# A minibinder against the helix and strand edge of a UPF0102 protein

The surface covered by this binder lay where a helix met the edge of a β-sheet in the bacterial UPF0102 protein US82_C0021G0005. It offered charged side chains, patches of hydrocarbon and an exposed strand backbone. The 66-residue minibinder laid its first helix across this surface and paired a short C-terminal strand with the sheet.

Target sequence: MSIFKRKGSLSVGERGEKAAAEYLKGAGYSILETNFCNKTGHRIGEIDILAKHGEEIVFVEVKTRIITQNQILPEENITNSKLYKLSKIAAFYINKNNLQNVAYRFDAITLIADSNENKAKLKHIRNIFI

Starting binder: NPPDSPAQERERVILMLDLLIIKAALRREPDSDRDAAALAALEAKVAETQRRFRRQGRPLPPVTIQ

Predicted starting complex, target first:
């Protein structure tokens, strides 16, 4: 992968997800799917990255924040409403793939690109459902 | 020196995200000689970009992965 991998521009969110996926691979995770959602019925939700670490299924939420003098994206924490939607789409995935007897957890990966403080940071937060 | 324009600020944060992608990719062991060559090329491009910004007096930040 490179800065110039595609001729079309990637969105901020796509860049964040790509960084998160590369981090997880380097940390020993296998990436099972990206951007999973139910394809039929009413939209339940979306899982940004589905991964496996050892015998455990890991549902990963990716949050990317850019900070400039004129723009700070507001969402810094995962709300109870978001956690509920994550749990519902995760249950759908588990049921669809017959994974009812497999251990699982929810993680977050946050990325910050801050031009005011001149810093770039990726942070992996394990077990956000506690 | 003048502060960055809004367009320059956006360019900078996009480059910061690209640096995070590359730094994350470089933390893993290459899977093959082809993968190793691709990672080395990415590392060289990162270093050249960082040198260019240093020459302009606008160094890109170090990135942090936790």
């Amino acid at each position: 992968m490179s800065i110039f991998k595609r001729k079309g521009s990637l969105s901020v969110g796509e860049r964040g997800e790509k960084a998160a996926a590369e981090y997880l691979k380097g940390a020993g995770y296998s990436i099972l799917e990206t951007n999973f959602c139910n394809k039929t019925g009413h939209r339940i939700g979306e899982i940004d990255i589905l991964a496996k670490h050892g015998e455990e299924i890991v549902f990963v939420e990716v949050k990317t924040r850019i900070i400039t003098q004129n723009q700070i994206l507001p969402e810094e924490n995962i709300t109870n409403s978001k956690l509920y939607k994550l749990s519902k789409i995760a249950a759908f995935y588990i049921n669809k793939n017959n994974l009812q007897n497999v251990a699982y957890r929810f993680d977050a990966i946050t990325l910050i690109a801050d031009s005011n403080e001149n810093k770039a940071k990726l942070k992996h937060i394990r077990n956000i459902f506690i | 020196n003048p502060p960055d324009s809004p367009a320059q600020e956006r360019e900078r944060v996009i480059l910061m995200l690209d640096l995070l992608i590359i730094k994350a990719a470089l933390r893993r062991e290459p899977d093959s000689d082809r993968d190793a060559a691709a990672l080395a090329a990415l590392e060289a491009k990162v270093a050249e970009t960082q040198r260019r910004f240093r020459r302009q007096g606008r160094p890109l930040p170090p990135v942090t992965i936790q």

Every structure and every effect on binding described here was computed, and none was measured. Each candidate was made by mutating the best binder so far, called the reference, and was compared with it.

## The first helix and the target's loops

The first candidate carried p.Glu9Gln. The binder's Glu9 had rested against target Thr68 and Gln69, hydrogen bonding to the backbone of the latter. The mutation came out ahead in the prediction and became the reference. Glutamine kept those contacts and added a hydrogen bond to the Gln69 side chain, plausibly because an amide can donate as well as accept.

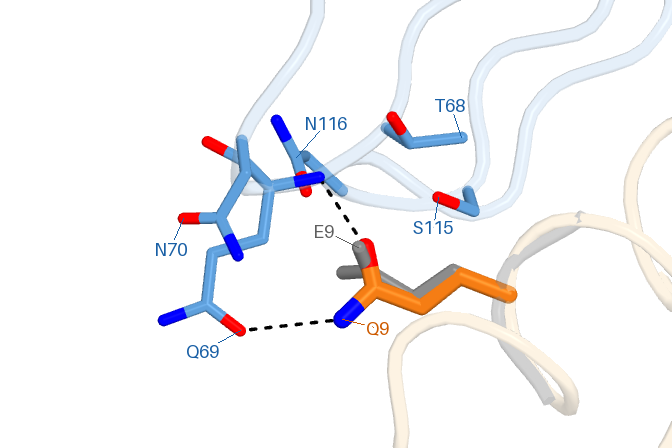
The p.Glu9Gln site, with the old side chain in gray, the new one in orange and target residues, including Thr68 and Gln69, in blue. The close-ups each come from a single predicted structure, whose polar contacts are dashed; some don't hold up in repeat predictions, and the text doesn't count them.

Further along the helix, p.Met16Gln replaced a methionine lying against target Ala113, Asp114, Asn118 and Ala120. It was predicted to destabilize the complex and was dropped. The binder shifted, and glutamine hydrogen bonded to the target backbone at Asp114, Glu117 and Ala120 while leaving Ala113. Those bonds probably did not repay the cost of stripping water from an amide and losing nonpolar packing.

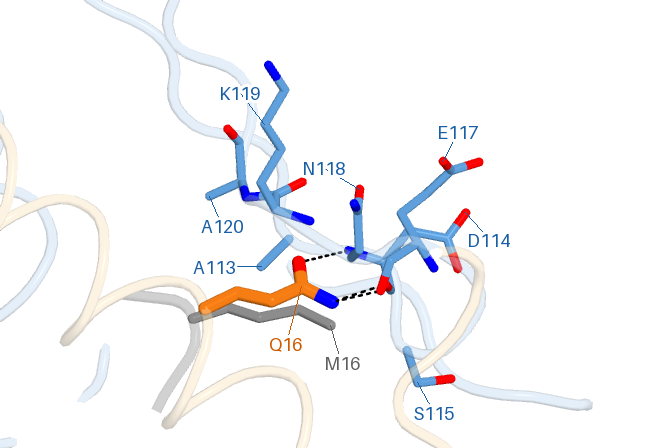
The p.Met16Gln site among target Ala113, Asp114, Asn118 and Ala120.

The next candidate combined p.Met16Gln with p.Asp31Glu, at a binder loop residue that had no persistent target contact. The pair came out behind in the prediction. Glu31 formed a salt bridge with target Lys25, but Gln16 again lost target Ala113, and the new bridge apparently could not make up for the missing methionine.

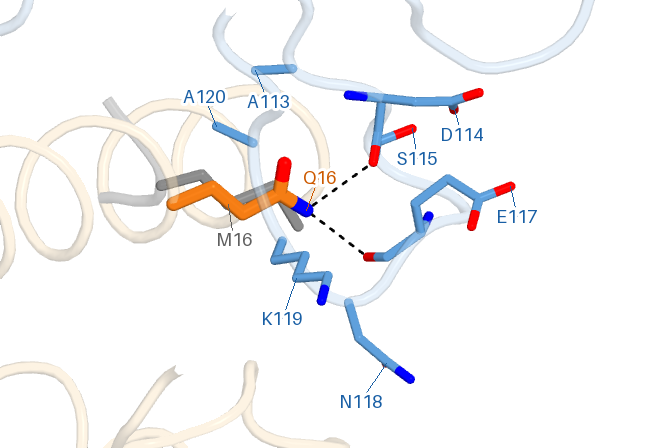
The p.Met16Gln site in the double mutant, with target Ala113, Asp114, Glu117 and Ala120.

Another pair was p.Val13Leu and p.Pro61Tyr. The binder's helical Val13 had touched target Ile66, Thr68, Ala113 and Ser115, while its Pro61, in the loop before the strand, had leaned on target Asn118 and Lys119. This candidate was predicted to destabilize the complex greatly. Leucine kept valine's partners and added target Asp114, whereas tyrosine retained only Asn118, and the binder's nearby Pro59 lost its backbone hydrogen bond to that residue. A disturbed loop was a plausible cause, although neither mutation was tested alone.

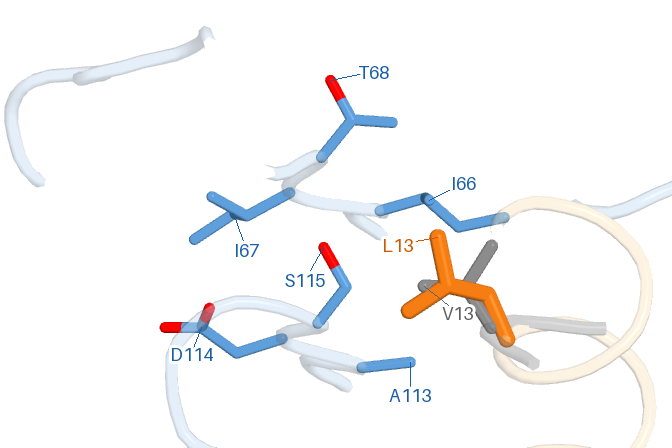
The p.Val13Leu site beside target Ile66, Thr68, Ala113 and Ser115.

## The middle and end of the first helix

The mutation p.Leu20Arg changed a leucine that sat against Ala120 and Lys121 on the target's edge strand. It came out far behind in the prediction. The binder could no longer be placed reliably, so there were no new contacts to read. A long, charged side chain probably fitted poorly where the helix closed against the sheet.

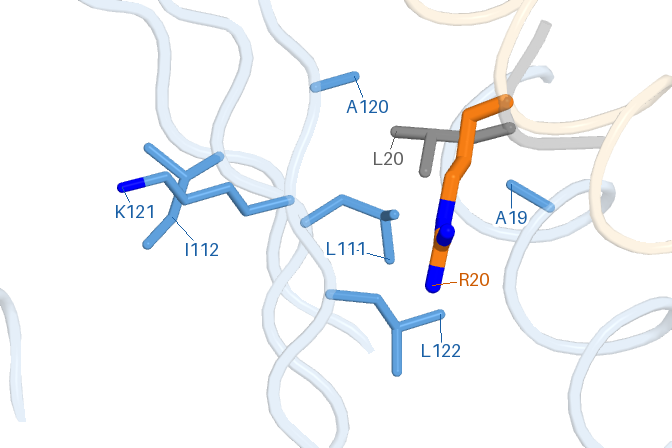
The p.Leu20Arg site near target Ala19, Leu111, Ala120 and Lys121.

Near the end of the helix, p.Ala25Arg replaced an alanine touching target Glu22. The prediction was essentially unchanged, and the reference stood. Arginine made a salt bridge with Glu22, but the binder shifted and its Arg12 lost a hydrogen bond to target Asn118. The gain and the loss may have canceled.

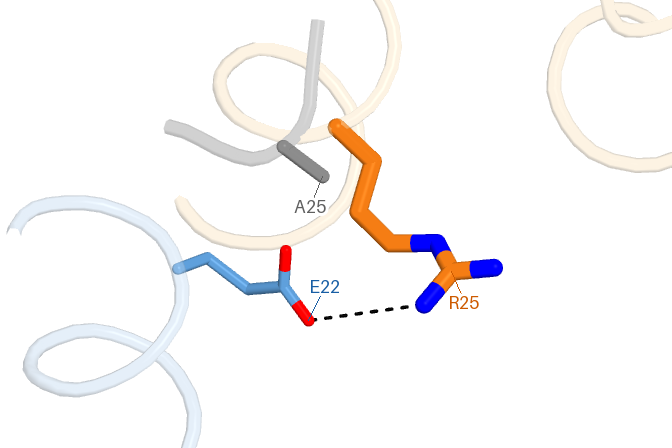
The p.Ala25Arg site opposite target Glu22.

## The strand, its approach and the helix flank

In p.Pro61Val, the binder proline beside target Asn118 and Lys119 was changed on its own. This was predicted to destabilize the complex severely. Valine touched only Lys119. Both candidates lacking this proline had now fared badly, suggesting that its ring held the loop in a shape suited to the target.

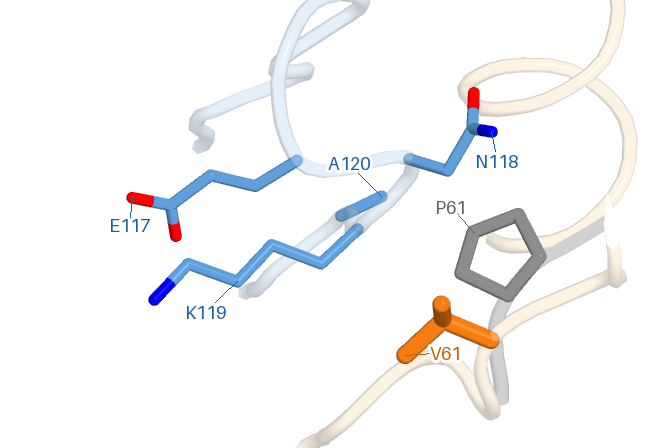
The p.Pro61Val site with target Asn118 and Lys119.

On the flank of the first helix, p.Ile22Glu replaced an isoleucine that contacted Ile3 and Phe4 near the target's N-terminus. The candidate came out about level in the prediction and was not retained. Glutamate found no lasting partner, so the hydrophobic contact with that end of the target had probably contributed little.

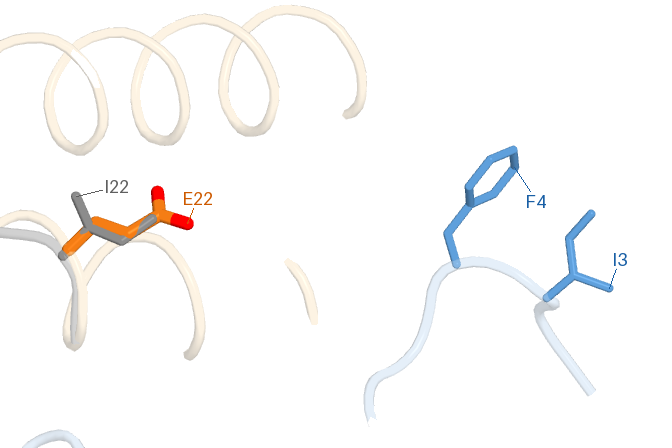
The p.Ile22Glu site beside target Ile3 and Phe4.

Within the binder's strand, p.Ile65Met altered a residue nestled against target Tyr23 and Leu122. It was predicted to stabilize the complex and joined Gln9 in the reference. Methionine had the same partners, so these alone did not explain the gain. Its flexible, unbranched chain may have settled more comfortably between the target's helix and strand.

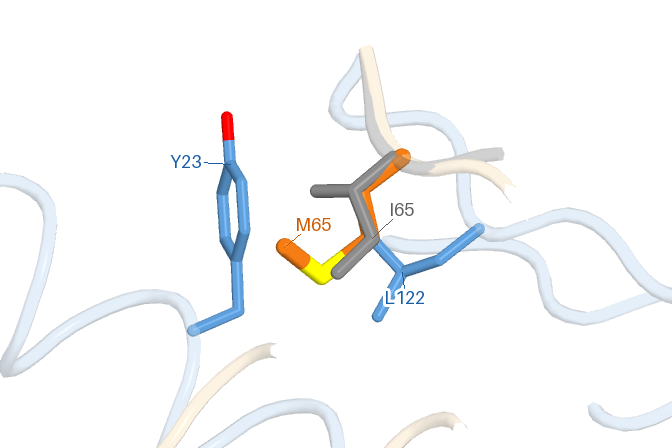
The p.Ile65Met site against target Tyr23 and Leu122.

## Along the target's helix and beyond

The mutation p.Leu17Ala shortened a first-helix leucine that lay on target Val12 and Arg15. It fell far behind in the prediction, and no dependable binding arrangement emerged. Alanine presumably left a hollow in the middle of the interface that needed a bulkier side chain.

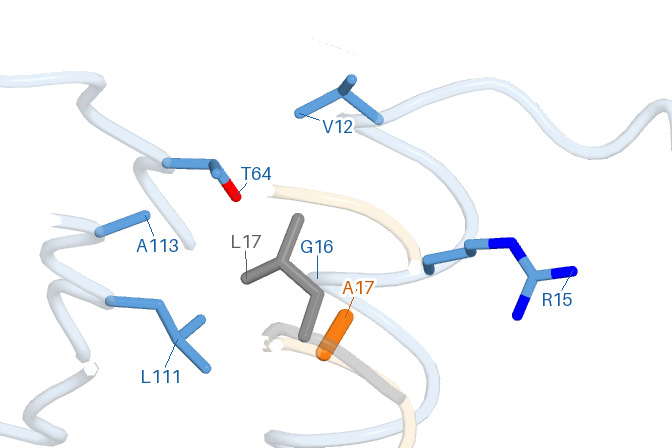
The p.Leu17Ala site surrounded by target Val12, Arg15, Thr64 and Ala113.

Next came p.Arg28His with p.Pro62Asp. The binder's loop residue Arg28 had formed a salt bridge with target Glu22 and touched Gly26 and the similarly charged Lys25. Its Pro62, at the start of the strand, had touched target Lys119 and paired with the backbone of Ala120. The candidate came out ahead in the prediction, and both mutations were carried forward.

His28 hydrogen bonded to target Glu22 and stayed against Lys25 and Gly26, while Asp62 gave up target Lys119 but paired its backbone with both Asn118 and Ala120. A mostly neutral histidine may have eased repulsion, and aspartate supplied the backbone NH that proline lacks. Either or both could have produced the gain.

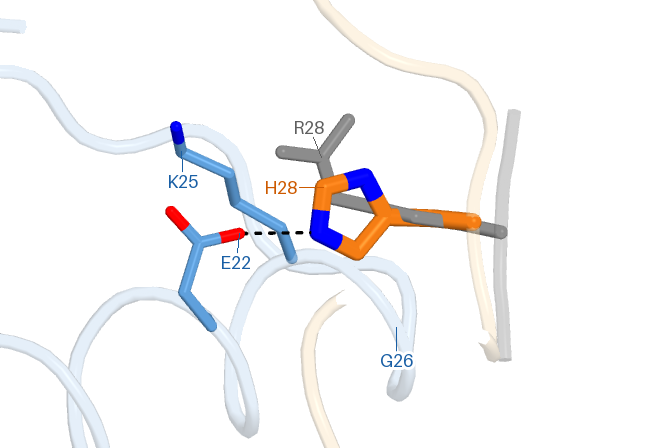
The p.Arg28His site with target Glu22, Lys25 and Gly26.

In the binder's second helix, p.Asp35Ser changed a residue with no sustained target contact. It was predicted to destabilize the complex greatly. Serine made no such contact either, so the interface offered no explanation. The aspartate may have supported the binder's own fold.

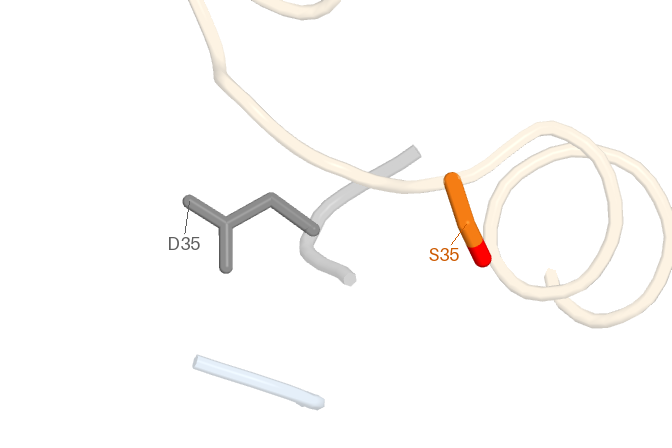
The p.Asp35Ser site, with the old binder superimposed on the new pose and no target residue near enough to draw.

## The binder's N-terminal region and central contacts

The mutation p.Val13Phe enlarged a first-helix residue that, in the current reference, touched only target Ile66. It made no appreciable difference to the prediction, and valine stayed. The ring also reached target Ile67, Thr68, Ala113 and Ser115, but the binder's Arg12 and Met16 lost contact with target Ser115 and Asp114, respectively. The position seemed to accept bulk without profiting from it.

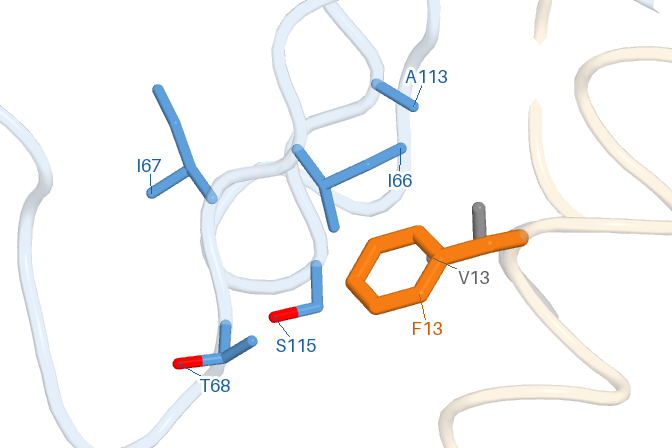
The p.Val13Phe site among target Ile66, Ile67, Thr68, Ala113 and Ser115.

Next door, p.Arg12Ala removed a side chain that lay along target Ser115 and Asn118 and hydrogen bonded to the latter. It came out far behind in the prediction. Alanine made no consistent contact, suggesting that arginine's reach and polar tip helped hold this target loop.

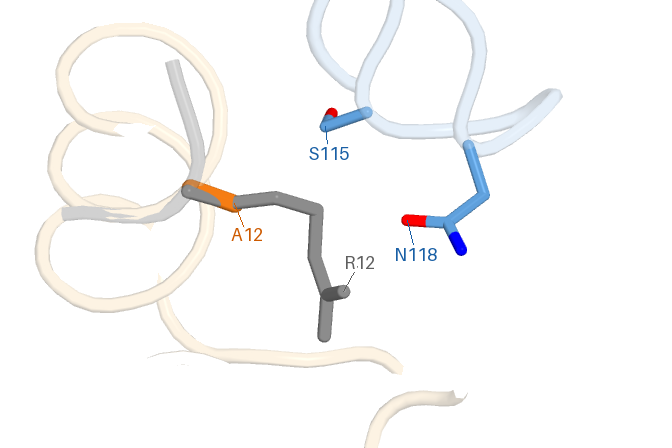
The p.Arg12Ala site near target Ser115 and Asn118.

In the binder's N-terminal loop, p.Pro3Val replaced a proline that only grazed target Gln69. The predicted stability hardly changed, and the reference was kept. Valine was just as peripheral, which probably explained the indifference.

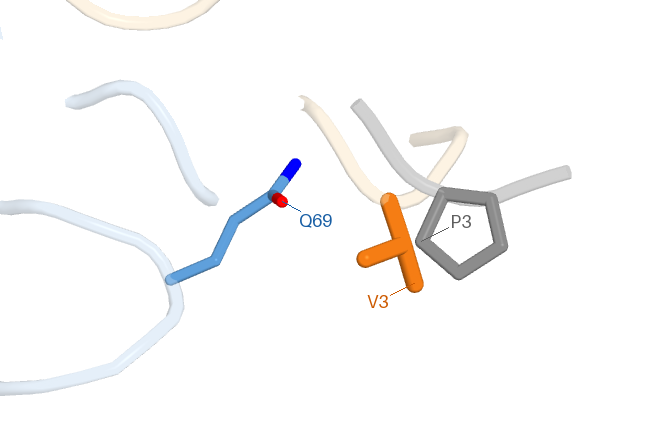
The p.Pro3Val site beside target Gln69.

Another candidate combined p.Leu17Tyr with p.Thr64Ser. The binder's Leu17 had contacted target Val12 and Arg15, and its Thr64 had paired with the backbone of target Ala120 and Leu122. The combination came out roughly even in the prediction and was not adopted. Tyrosine kept leucine's partners, added target Gly16, Thr64, Leu111 and Ala113, and hydrogen bonded to the target backbone at Arg65 and Leu111. Serine preserved the strand pairing. There appeared to be room for an aromatic ring, although opposing effects of the two mutations could not be excluded.

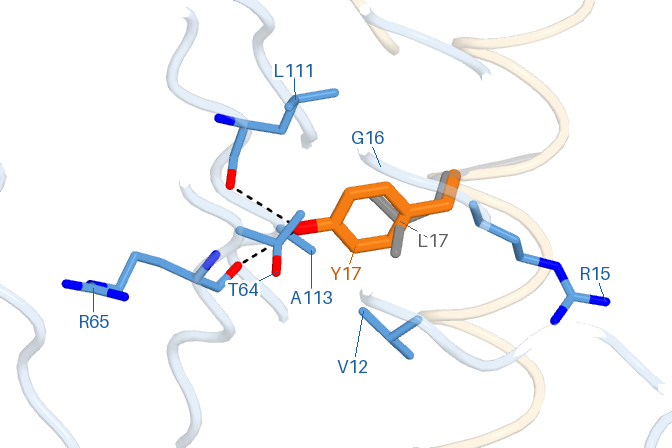
The p.Leu17Tyr site with target Val12, Arg15, Thr64, Arg65 and Leu111.

## The interface as a whole

The best design carried p.Glu9Gln, p.Arg28His, p.Pro62Asp and p.Ile65Met, and came out far ahead of the starting binder in the prediction, with a confidently modelled interface.

Final binder: NPPDSPAQQRERVILMLDLLIIKAALRHEPDSDRDAAALAALEAKVAETQRRFRRQGRPLPDVTMQ

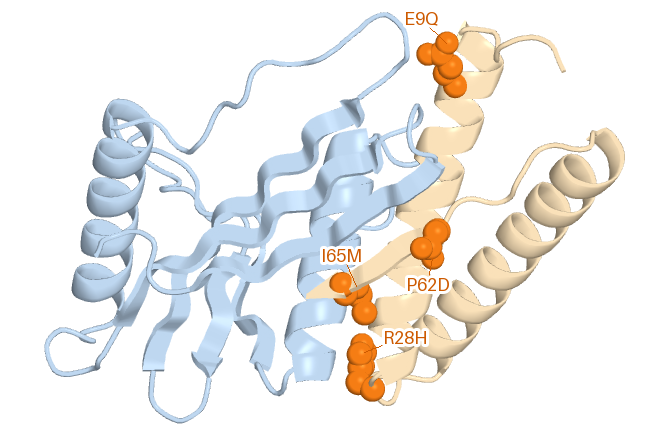
The whole final complex, with the target in pale blue, the binder in pale orange and side chains differing from the start as orange spheres.

The predictions favored a binder helix with a substantial, largely nonpolar center: Met16 against target Ala113 and Ala120, a bulky residue at 17 against target Val12 and Arg15, and leucine at 20. Around it, they preferred polar side chains reaching the target's loops, with Gln9 at target Gln69 and Arg12 at target Asn118. They also favored a strand paired with the target's edge, preceded by Pro61 and presenting Met65 to target Tyr23 and Leu122. The binder's His28 and Asp62 were supported only as a pair.

The changes to avoid, by these predictions, were an amide at binder position 16, arginine at 20, truncation at 12 or 17, loss of Pro61, and serine in place of Asp35, even though it lay off the interface. Extra bulk at 13 and a new salt bridge at 25 brought no predicted gain, while positions 3 and 22 tolerated the replacements tried.